# Side-chain changes in a minibinder against YtxJ

The site on YtxJ, a bacillithiol system redox-active protein from Paenibacillus, poses a mixed chemical problem: a tryptophan and an isoleucine lie among small, polar and charged residues. A binder must cover the nonpolar surface while leaving nearby polar groups with partners or access to water.

Target sequence: MDMPVPLANAVEWEAAYDESFRQPLLVFKHSTQCSISSGAYDELSSWLEDAVTLSLKPVMVLVPENRIVADAIAERLLVKHESPQLLLVDGGKVSWSASHWRITYSTLDEHLGTHCEK

Starting 77-residue binder: GIREILETAIDTIDEVFDEGREGEYDPEFYEQLRSMKELLGEYSREEILAMAEDPDQRRELRNAIRFMEEIYRRVNQ

Backbone model:
């Protein structure tokens, strides 16, 4: 399905950032060792699985393993690094974000629903 | 029950920040604690307990509740 594509290095991040000028990018900062982040992953996965079509590209950064990439994202987009964190990037700028316990299916549906067709 | 779990977790969160014990936790766990402090700034203890008893609100807050269960487990080890 449309599961987030992992970004493991700066080259992959730069390519994803460039793509945000053609299609909105949804960046998910995730830690597999963190219960809140695991819950956010489940919420995001459920939302993505329910979509018939998506007009955004989901990508993921594993924070413990690739903290350098996560910090580069925060520096480039001028947003505080948090984990878990979702960032909607439109043309290189963050148009929406949510962190921690705020990442829920209903929050995704409310703010990202225009990018999801049923 | 769930009330005891949440009350213990909330007490622990308050103690961490009231007593300045930030250095006792790894950075990722501390970030989760800070996010719970934000929740406690938005809702009173009584409101959180009432939300946990309502099925729809409990489902919406399930990730926060799951972390509070983790705090409870740590305290009782």
């Amino acid at each position: 399905m449309d599961m987030p594509v992992p970004l493991a290095n700066a080259v992959e991040w730069e390519a994803a950032y460039d793509e945000s000028f053609r299609q909105p990018l949804l960046v998910f900062k995730h830690s597999t060792q963190c219960s809140i982040s695991s819950g956010a992953y489940d919420e995001l996965s459920s939302w993505l699985e329910d979509a018939v079509t998506l007009s955004l590209k989901p990508v993921m950064v594993l924070v413990p393993e690739n903290r350098i990439v996560a910090d580069a994202i925060a520096e480039r987009l001028l947003v505080k690094h948090e984990s878990p964190q979702l960032l909607l990037v439109d043309g290189g700028k963050v148009s929406w974000s949510a962190s921690h316990w705020r990442i829920t299916y209903s929050t995704l549906d409310e703010h990202l629903g225009t990018h999801c067709e049923k | 029950g769930i009330r005891e779990i949440l009350e213990t977790a909330i007490d622990t969160i308050d103690e961490v920040f009231d007593e300045g014990r930030e250095g006792e936790y790894d950075p990722e766990f501390y970030e989760q604690l800070r996010s719970m402090k934000e929740l406690l700034g938005e809702y009173s203890r009584e409101e959180i307990l009432a939300m946990a008893e309502d099925p729809d609100q409990r489902r919406e807050l399930r990730n926060a509740i799951r972390f509070m269960e983790e705090i409870y487990r740590r305290v009782n080890q």

All structures and binding outcomes here are predictions, unsupported by any measurement of affinity.

The starting binder meets the target with helices 2 and 4. Each design modifies the template, meaning the best design so far, and every change refers to a binder residue.

## 1. R62H

Binder R62, on helix 4, forms a salt bridge with target E43. Replacing it with histidine is computed to be unfavorable. H62 only grazes E43, and binder E60 loses its hold on target T104. These losses probably outweigh new polar contacts from binder N63 and R66. The starting design remains the template.

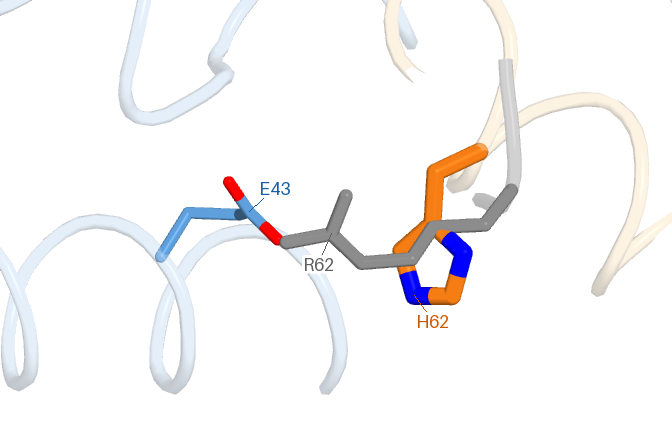
R62H beside target E43, with the old side chain gray, the new one orange and the target blue. Each close-up shows one of several predicted models, with close polar atoms joined by dashes; a bond that most other predictions lack is treated as absent in the text.

## 2. E7N/L40Q/N63P

Binder E7 (helix 1) and L40 (helix 2) make no lasting target contact, while N63 (helix 4) rests on target G39. The combination is computed to be favorable and becomes the template.

N7 and Q40 stay out of the interface, but P63 reaches target I36 and W101 as well as G39. Binder R59 gains packing on target Y105, although E60 lets go of target T104. A snug nonpolar fit of the proline ring is a plausible explanation, but this design does not separate the three changes.

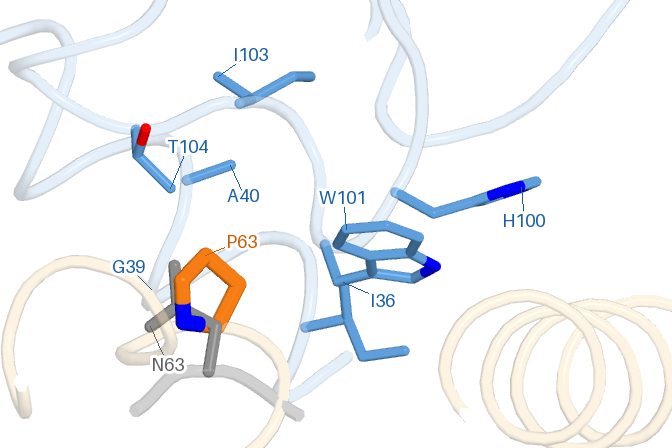
N63P among target I36, G39, W101 and their neighbors.

## 3. L39F/P63K/R66H

Binder L39, on helix 2, lies against target W101, and P63 against target I36, G39 and W101. R66, on helix 4, covers target S35 and G39 and pairs with target D42. Together the changes are computed to be strongly unfavorable. No reliable bound arrangement emerges, so contacts cannot assign the cause, though a charged lysine may suit the proline's nonpolar surroundings poorly.

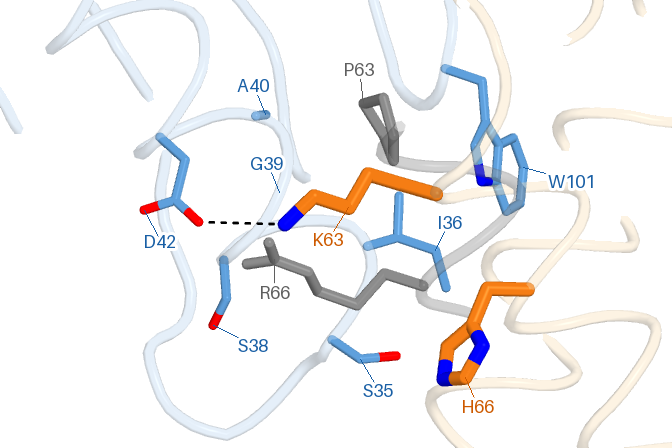
P63K and R66H near target S35, I36, G39, D42 and W101.

## 4. R34D/L39F/P63V

Binder R34, on helix 2, sits near the like charge of target K80, while L39 and P63 both touch target W101. This set is computed to be highly unfavorable. F39 and V63 still pack on W101, D34 has no stable partner, and binder E31 loses a hydrogen bond to the backbone of target S83. These contacts do not explain so large a penalty.

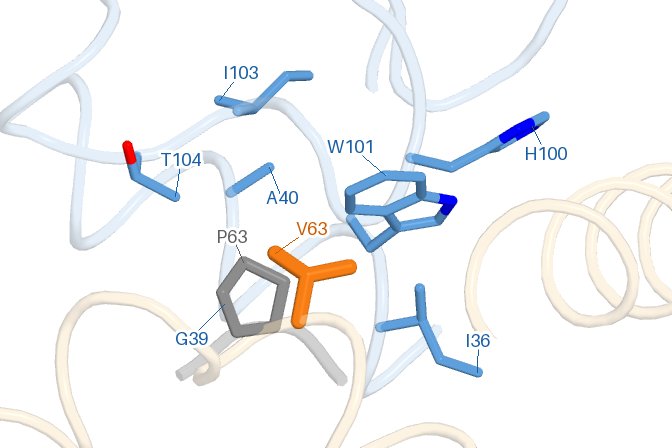
P63V with target I36, G39, A40, H100 and W101.

## 5. E42I

On helix 2, binder E42 leans on target W101 and forms a salt bridge with target R102. Isoleucine here is computed to be favorable and is carried forward. I42 gives up the salt bridge but keeps the tryptophan contact, for which a hydrocarbon is probably better suited. Polar contacts also rearrange along the helix, with binder E31 now pairing with target K80.

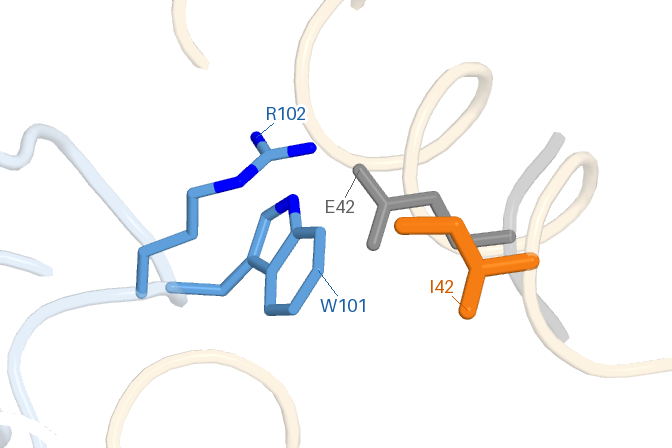
E42I next to target W101 and R102.

## 6. F67D

The ring of binder F67, on helix 4, covers target I36. The change to aspartate is computed to be strongly unfavorable, and the binder's placement becomes uncertain. A short carboxylate likely cannot replace the ring's packing and is costly to dehydrate beside an isoleucine.

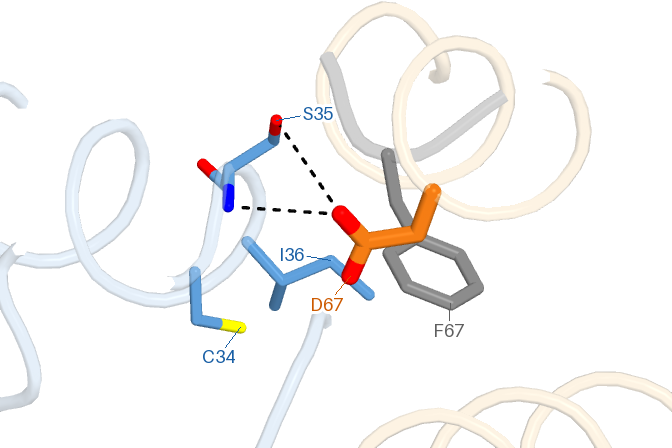
F67D beside target C34, S35 and I36.

## 7. P63N

Binder P63 contacts target I36, G39, W101 and T104 in the template. Restoring the original asparagine is computed to be unfavorable by a wide margin. N63 hydrogen bonds to the backbone of target I103 but packs only on G39, and binder R66 releases target S35. This single change isolates the proline's value and suggests that compact packing matters more here than a hydrogen bond.

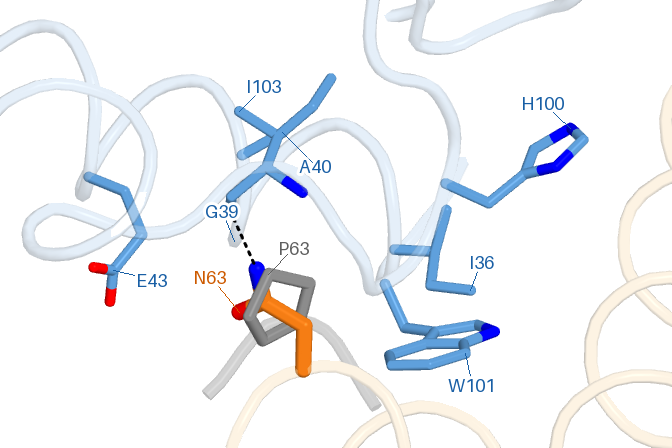
P63N among target I36, G39, W101 and I103.

## 8. E28D/Q32G/P63Q

On helix 2, binder E28 pairs with target R67 and hydrogen bonds to target H81, while Q32 touches target I36 and bonds to the target S83 backbone. P63 sits over target G39 and its neighbors. The design is computed to be very unfavorable and yields no dependable complex. Shorter side chains, a helix-loosening glycine and the loss of proline could each contribute.

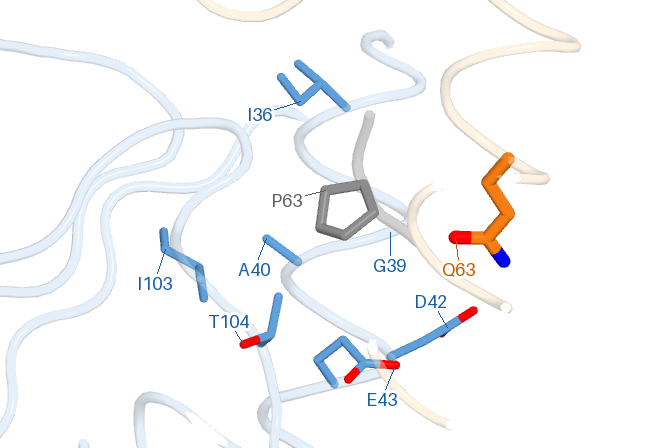
P63Q, with the variant laid onto the earlier design's pose, near target I36, G39, E43 and T104.

## 9. S35V

Binder S35, on helix 2, fits against target H100, and its backbone hydrogen bonds to target W101. Valine is computed to be strongly unfavorable, leaving the binding geometry unresolved. The backbone bond implies a close approach, which may leave no room for a branched side chain.

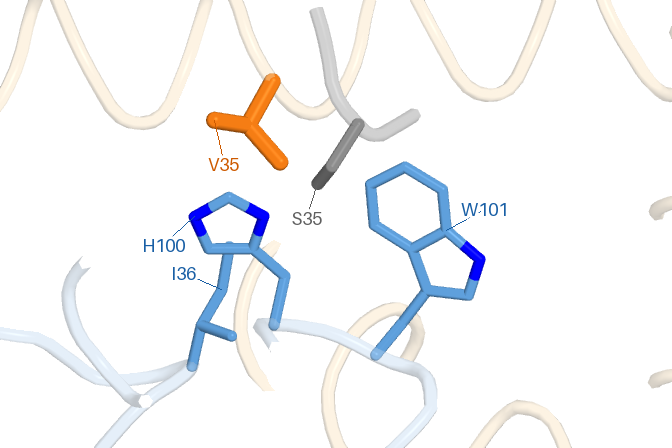
Binder change S35V near target I36, H100 and W101.

## 10. L39W

Binder L39 packs against target W101. Enlarging it to tryptophan is computed to be highly unfavorable. There is no trustworthy complex to inspect, but a second indole probably crowds the binder side chains already gathered around W101.

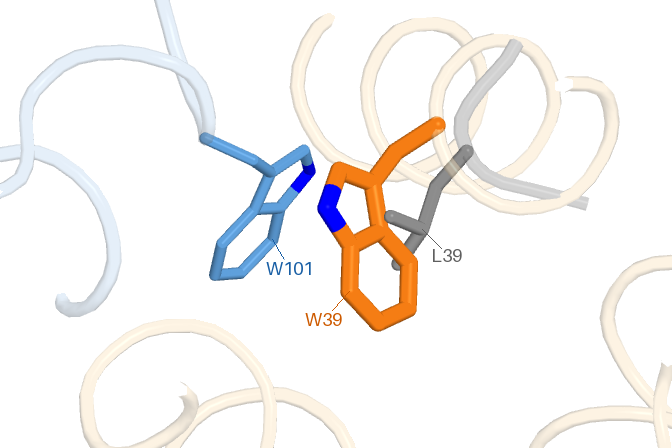
L39W beside target W101.

## 11. E31R/L39F/R59K

Binder E31, on helix 2, pairs with target K80 but also lies near target E82, and L39 touches target W101. R59, on helix 4, packs and pairs with target E43 and hydrogen bonds to target S46. Changing all three is computed to be sharply unfavorable, with no settled binding mode. Repulsion between R31 and K80 is one possibility, inseparable here from the other changes.

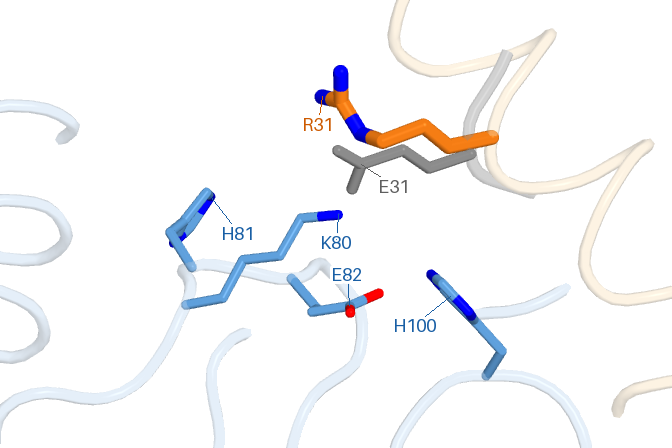
E31R near target K80, H81, E82 and H100.

## 12. R59Q

Binder R59 engages target E43 and S46 through its long, charged side chain. A glutamine in its place is computed to be strongly unfavorable. Q59 merely brushes target E43 and T104, suggesting that the position depends on arginine's reach, its charge or both.

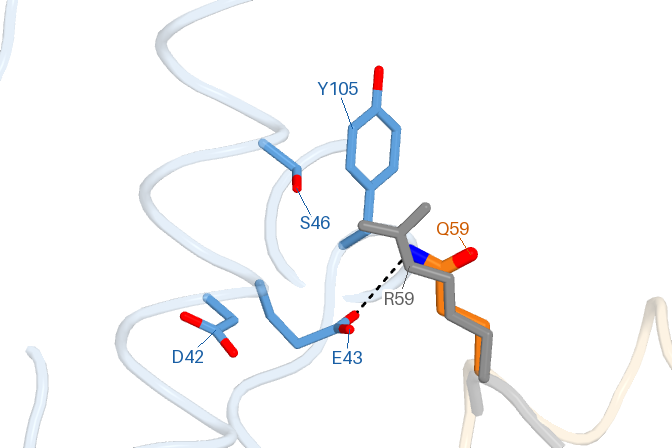
R59Q with target D42, E43, S46 and Y105.

## 13. Q32I

Binder Q32 combines packing on target I36 with a hydrogen bond to the backbone of target S83. The isoleucine design is computed to be very unfavorable and cannot be placed reliably on the target. Isoleucine cannot supply that bond, and its branching may also fit poorly.

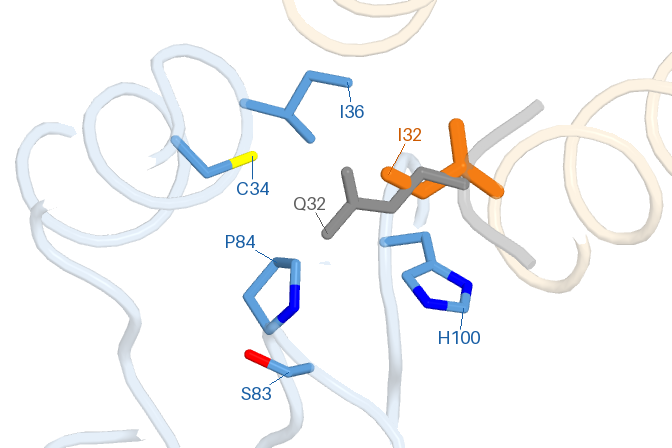
Q32I near target C34, I36, S83, P84 and H100.

## 14. E31A/Q32S/R66T

Binder E31 and R66 form salt bridges with target K80 and D42, respectively, and Q32 spans target I36 and S83. Shortening all three is computed to be heavily unfavorable. A31 and S32 scarcely reach the target, while T66 still lies on target S35 and G39 but has no salt bridge. The combined loss of polar contacts is the likely cause.

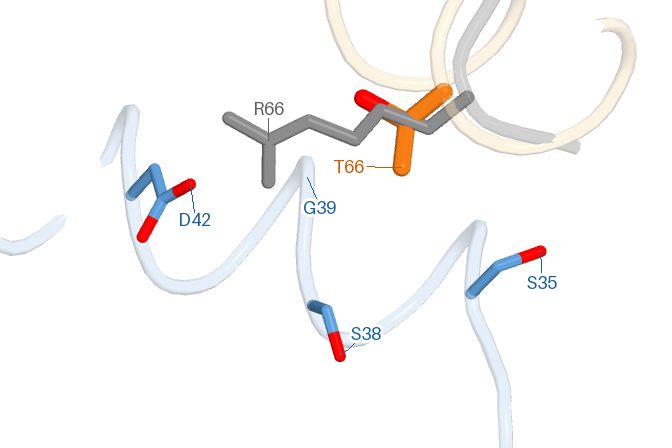
R66T beside target S35, S38, G39 and D42.

## 15. E28D/Q32G/S35E

Along binder helix 2, E28 meets target R67 and H81, Q32 meets target I36 and S83, and S35 meets target H100 and W101. These changes are computed to be strongly unfavorable, and no clear docking results. Glutamate may be too large for position 35, although the other two changes also appear in design 8 and could share responsibility.

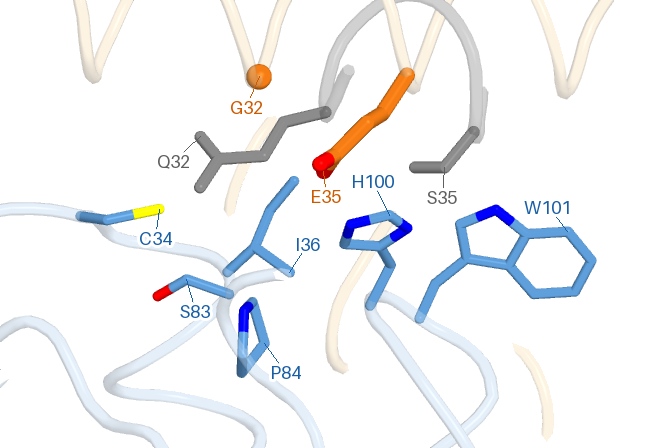
Binder changes S35E and Q32G near target I36, S83, H100 and W101.

## 16. P63F

Binder P63 nestles among target I36, G39, W101 and T104. Phenylalanine is computed to be far less favorable, with no well-defined complex. Nonpolar character alone seems insufficient, probably because the space over G39 is too shallow for an aromatic ring.

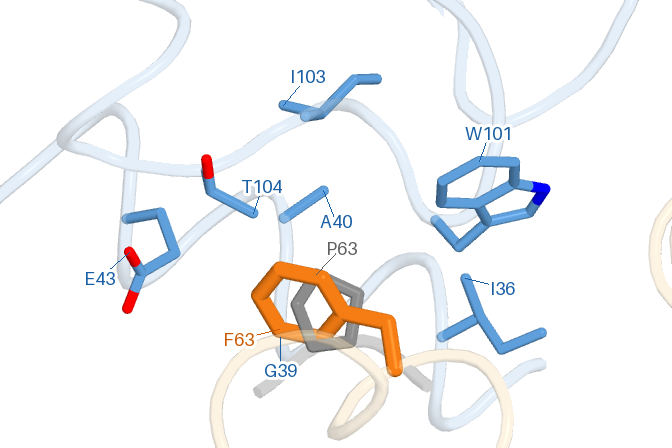
P63F among target I36, G39, W101 and T104.

## 17. M36Q

Binder M36, on helix 2, rests against target W101. The swap to glutamine is computed to be strongly unfavorable. Q36 makes only glancing contact with W101, and binder P63 loses its packing there too. Since the two side chains are similar in length, the polar amide is the likely problem.

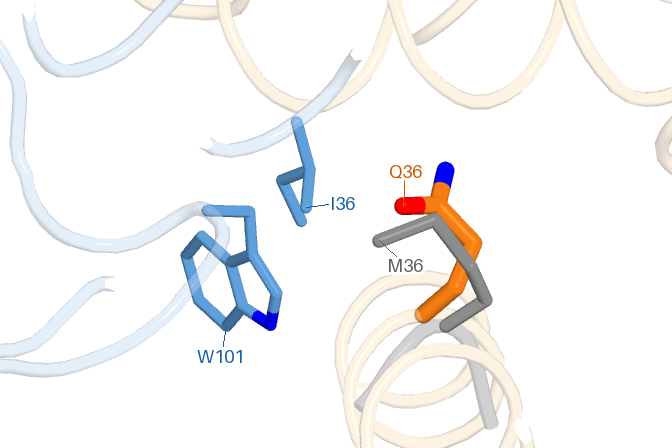
M36Q beside target I36 and W101.

## 18. R62H

In the present template, binder R62 both packs against target E43 and forms a salt bridge with it. Histidine is computed to be favorable here and joins the template.

H62 lies against target D42 and E43 and hydrogen bonds to E43. The same change was unfavorable in design 1, before E7N/L40Q/N63P and E42I. Those changes may seat helix 4 so that the shorter side chain can now reach.

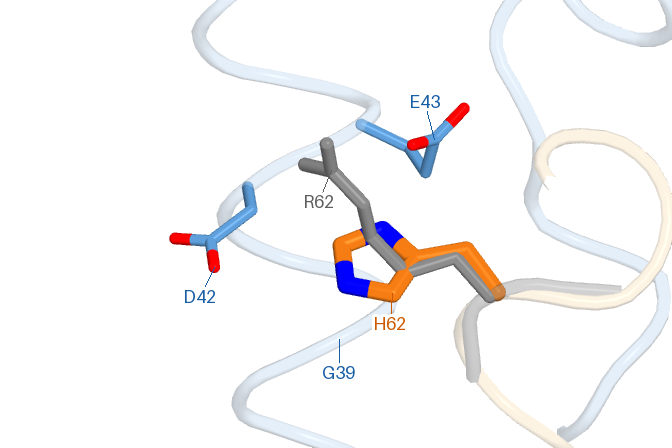
R62H near target G39, D42 and E43.

## 19. Q32I

With H62 in place, binder Q32 still touches target I36 and bonds to the target S83 backbone. Isoleucine is again computed to be very unfavorable, without a credible bound structure. As in design 13, the position appears to need glutamine's amide or its flexible shape.

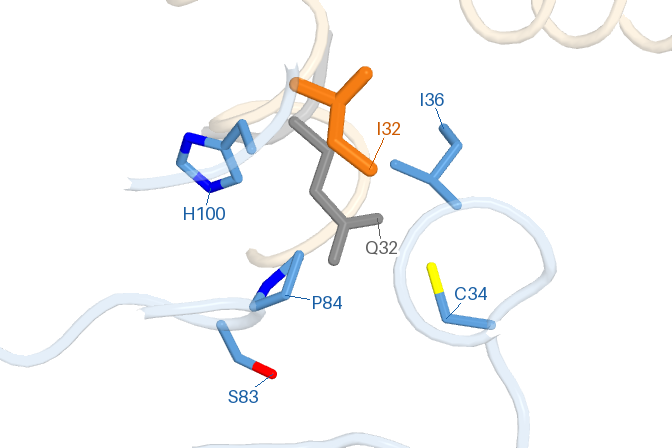
Q32I with target C34, I36, S83, P84 and H100.

## What the target wants from a binder

Design 18 is the best overall, carrying E7N/L40Q/E42I/R62H/N63P. It is computed to be far more favorable than the start, and its interface is predicted with confidence.

Final sequence: GIREILNTAIDTIDEVFDEGREGEYDPEFYEQLRSMKELQGIYSREEILAMAEDPDQRRELHPAIRFMEEIYRRVNQ

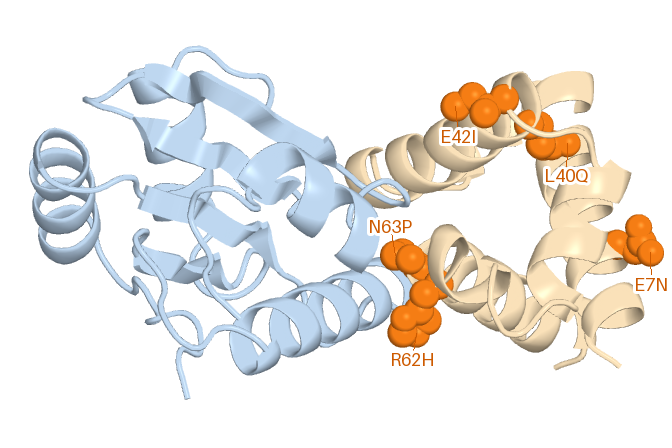
The whole final complex, with the target pale blue, the binder pale orange and side chains that differ from the start as orange spheres.

The predictions favor a closely fitted nonpolar center. Binder M36, L39 and I42 surround target W101 with medium-sized hydrophobic side chains, and F67 covers target I36. Where the helices approach the target closely, compact residues are preferred: serine at binder position 35 and proline at 63.

Around this center, the predictions favor polar side chains that reach their partners. Single changes support binder Q32 at the target S83 backbone, and R59 and H62 at target E43, though histidine helps only in the later template. Binder E28, E31 and R66 pair with target R67, K80 and D42, respectively, but are changed only in combinations. The salt bridge from binder E38 to target R102 is untested, and binder N7 and Q40 have no demonstrated role.

The changes predicted to weaken binding, and so to avoid, include polar replacements at binder positions 36 and 67, bulky rings at 39 and 63, branching near the backbone at 32 and 35, and a shorter, neutral side chain at 59.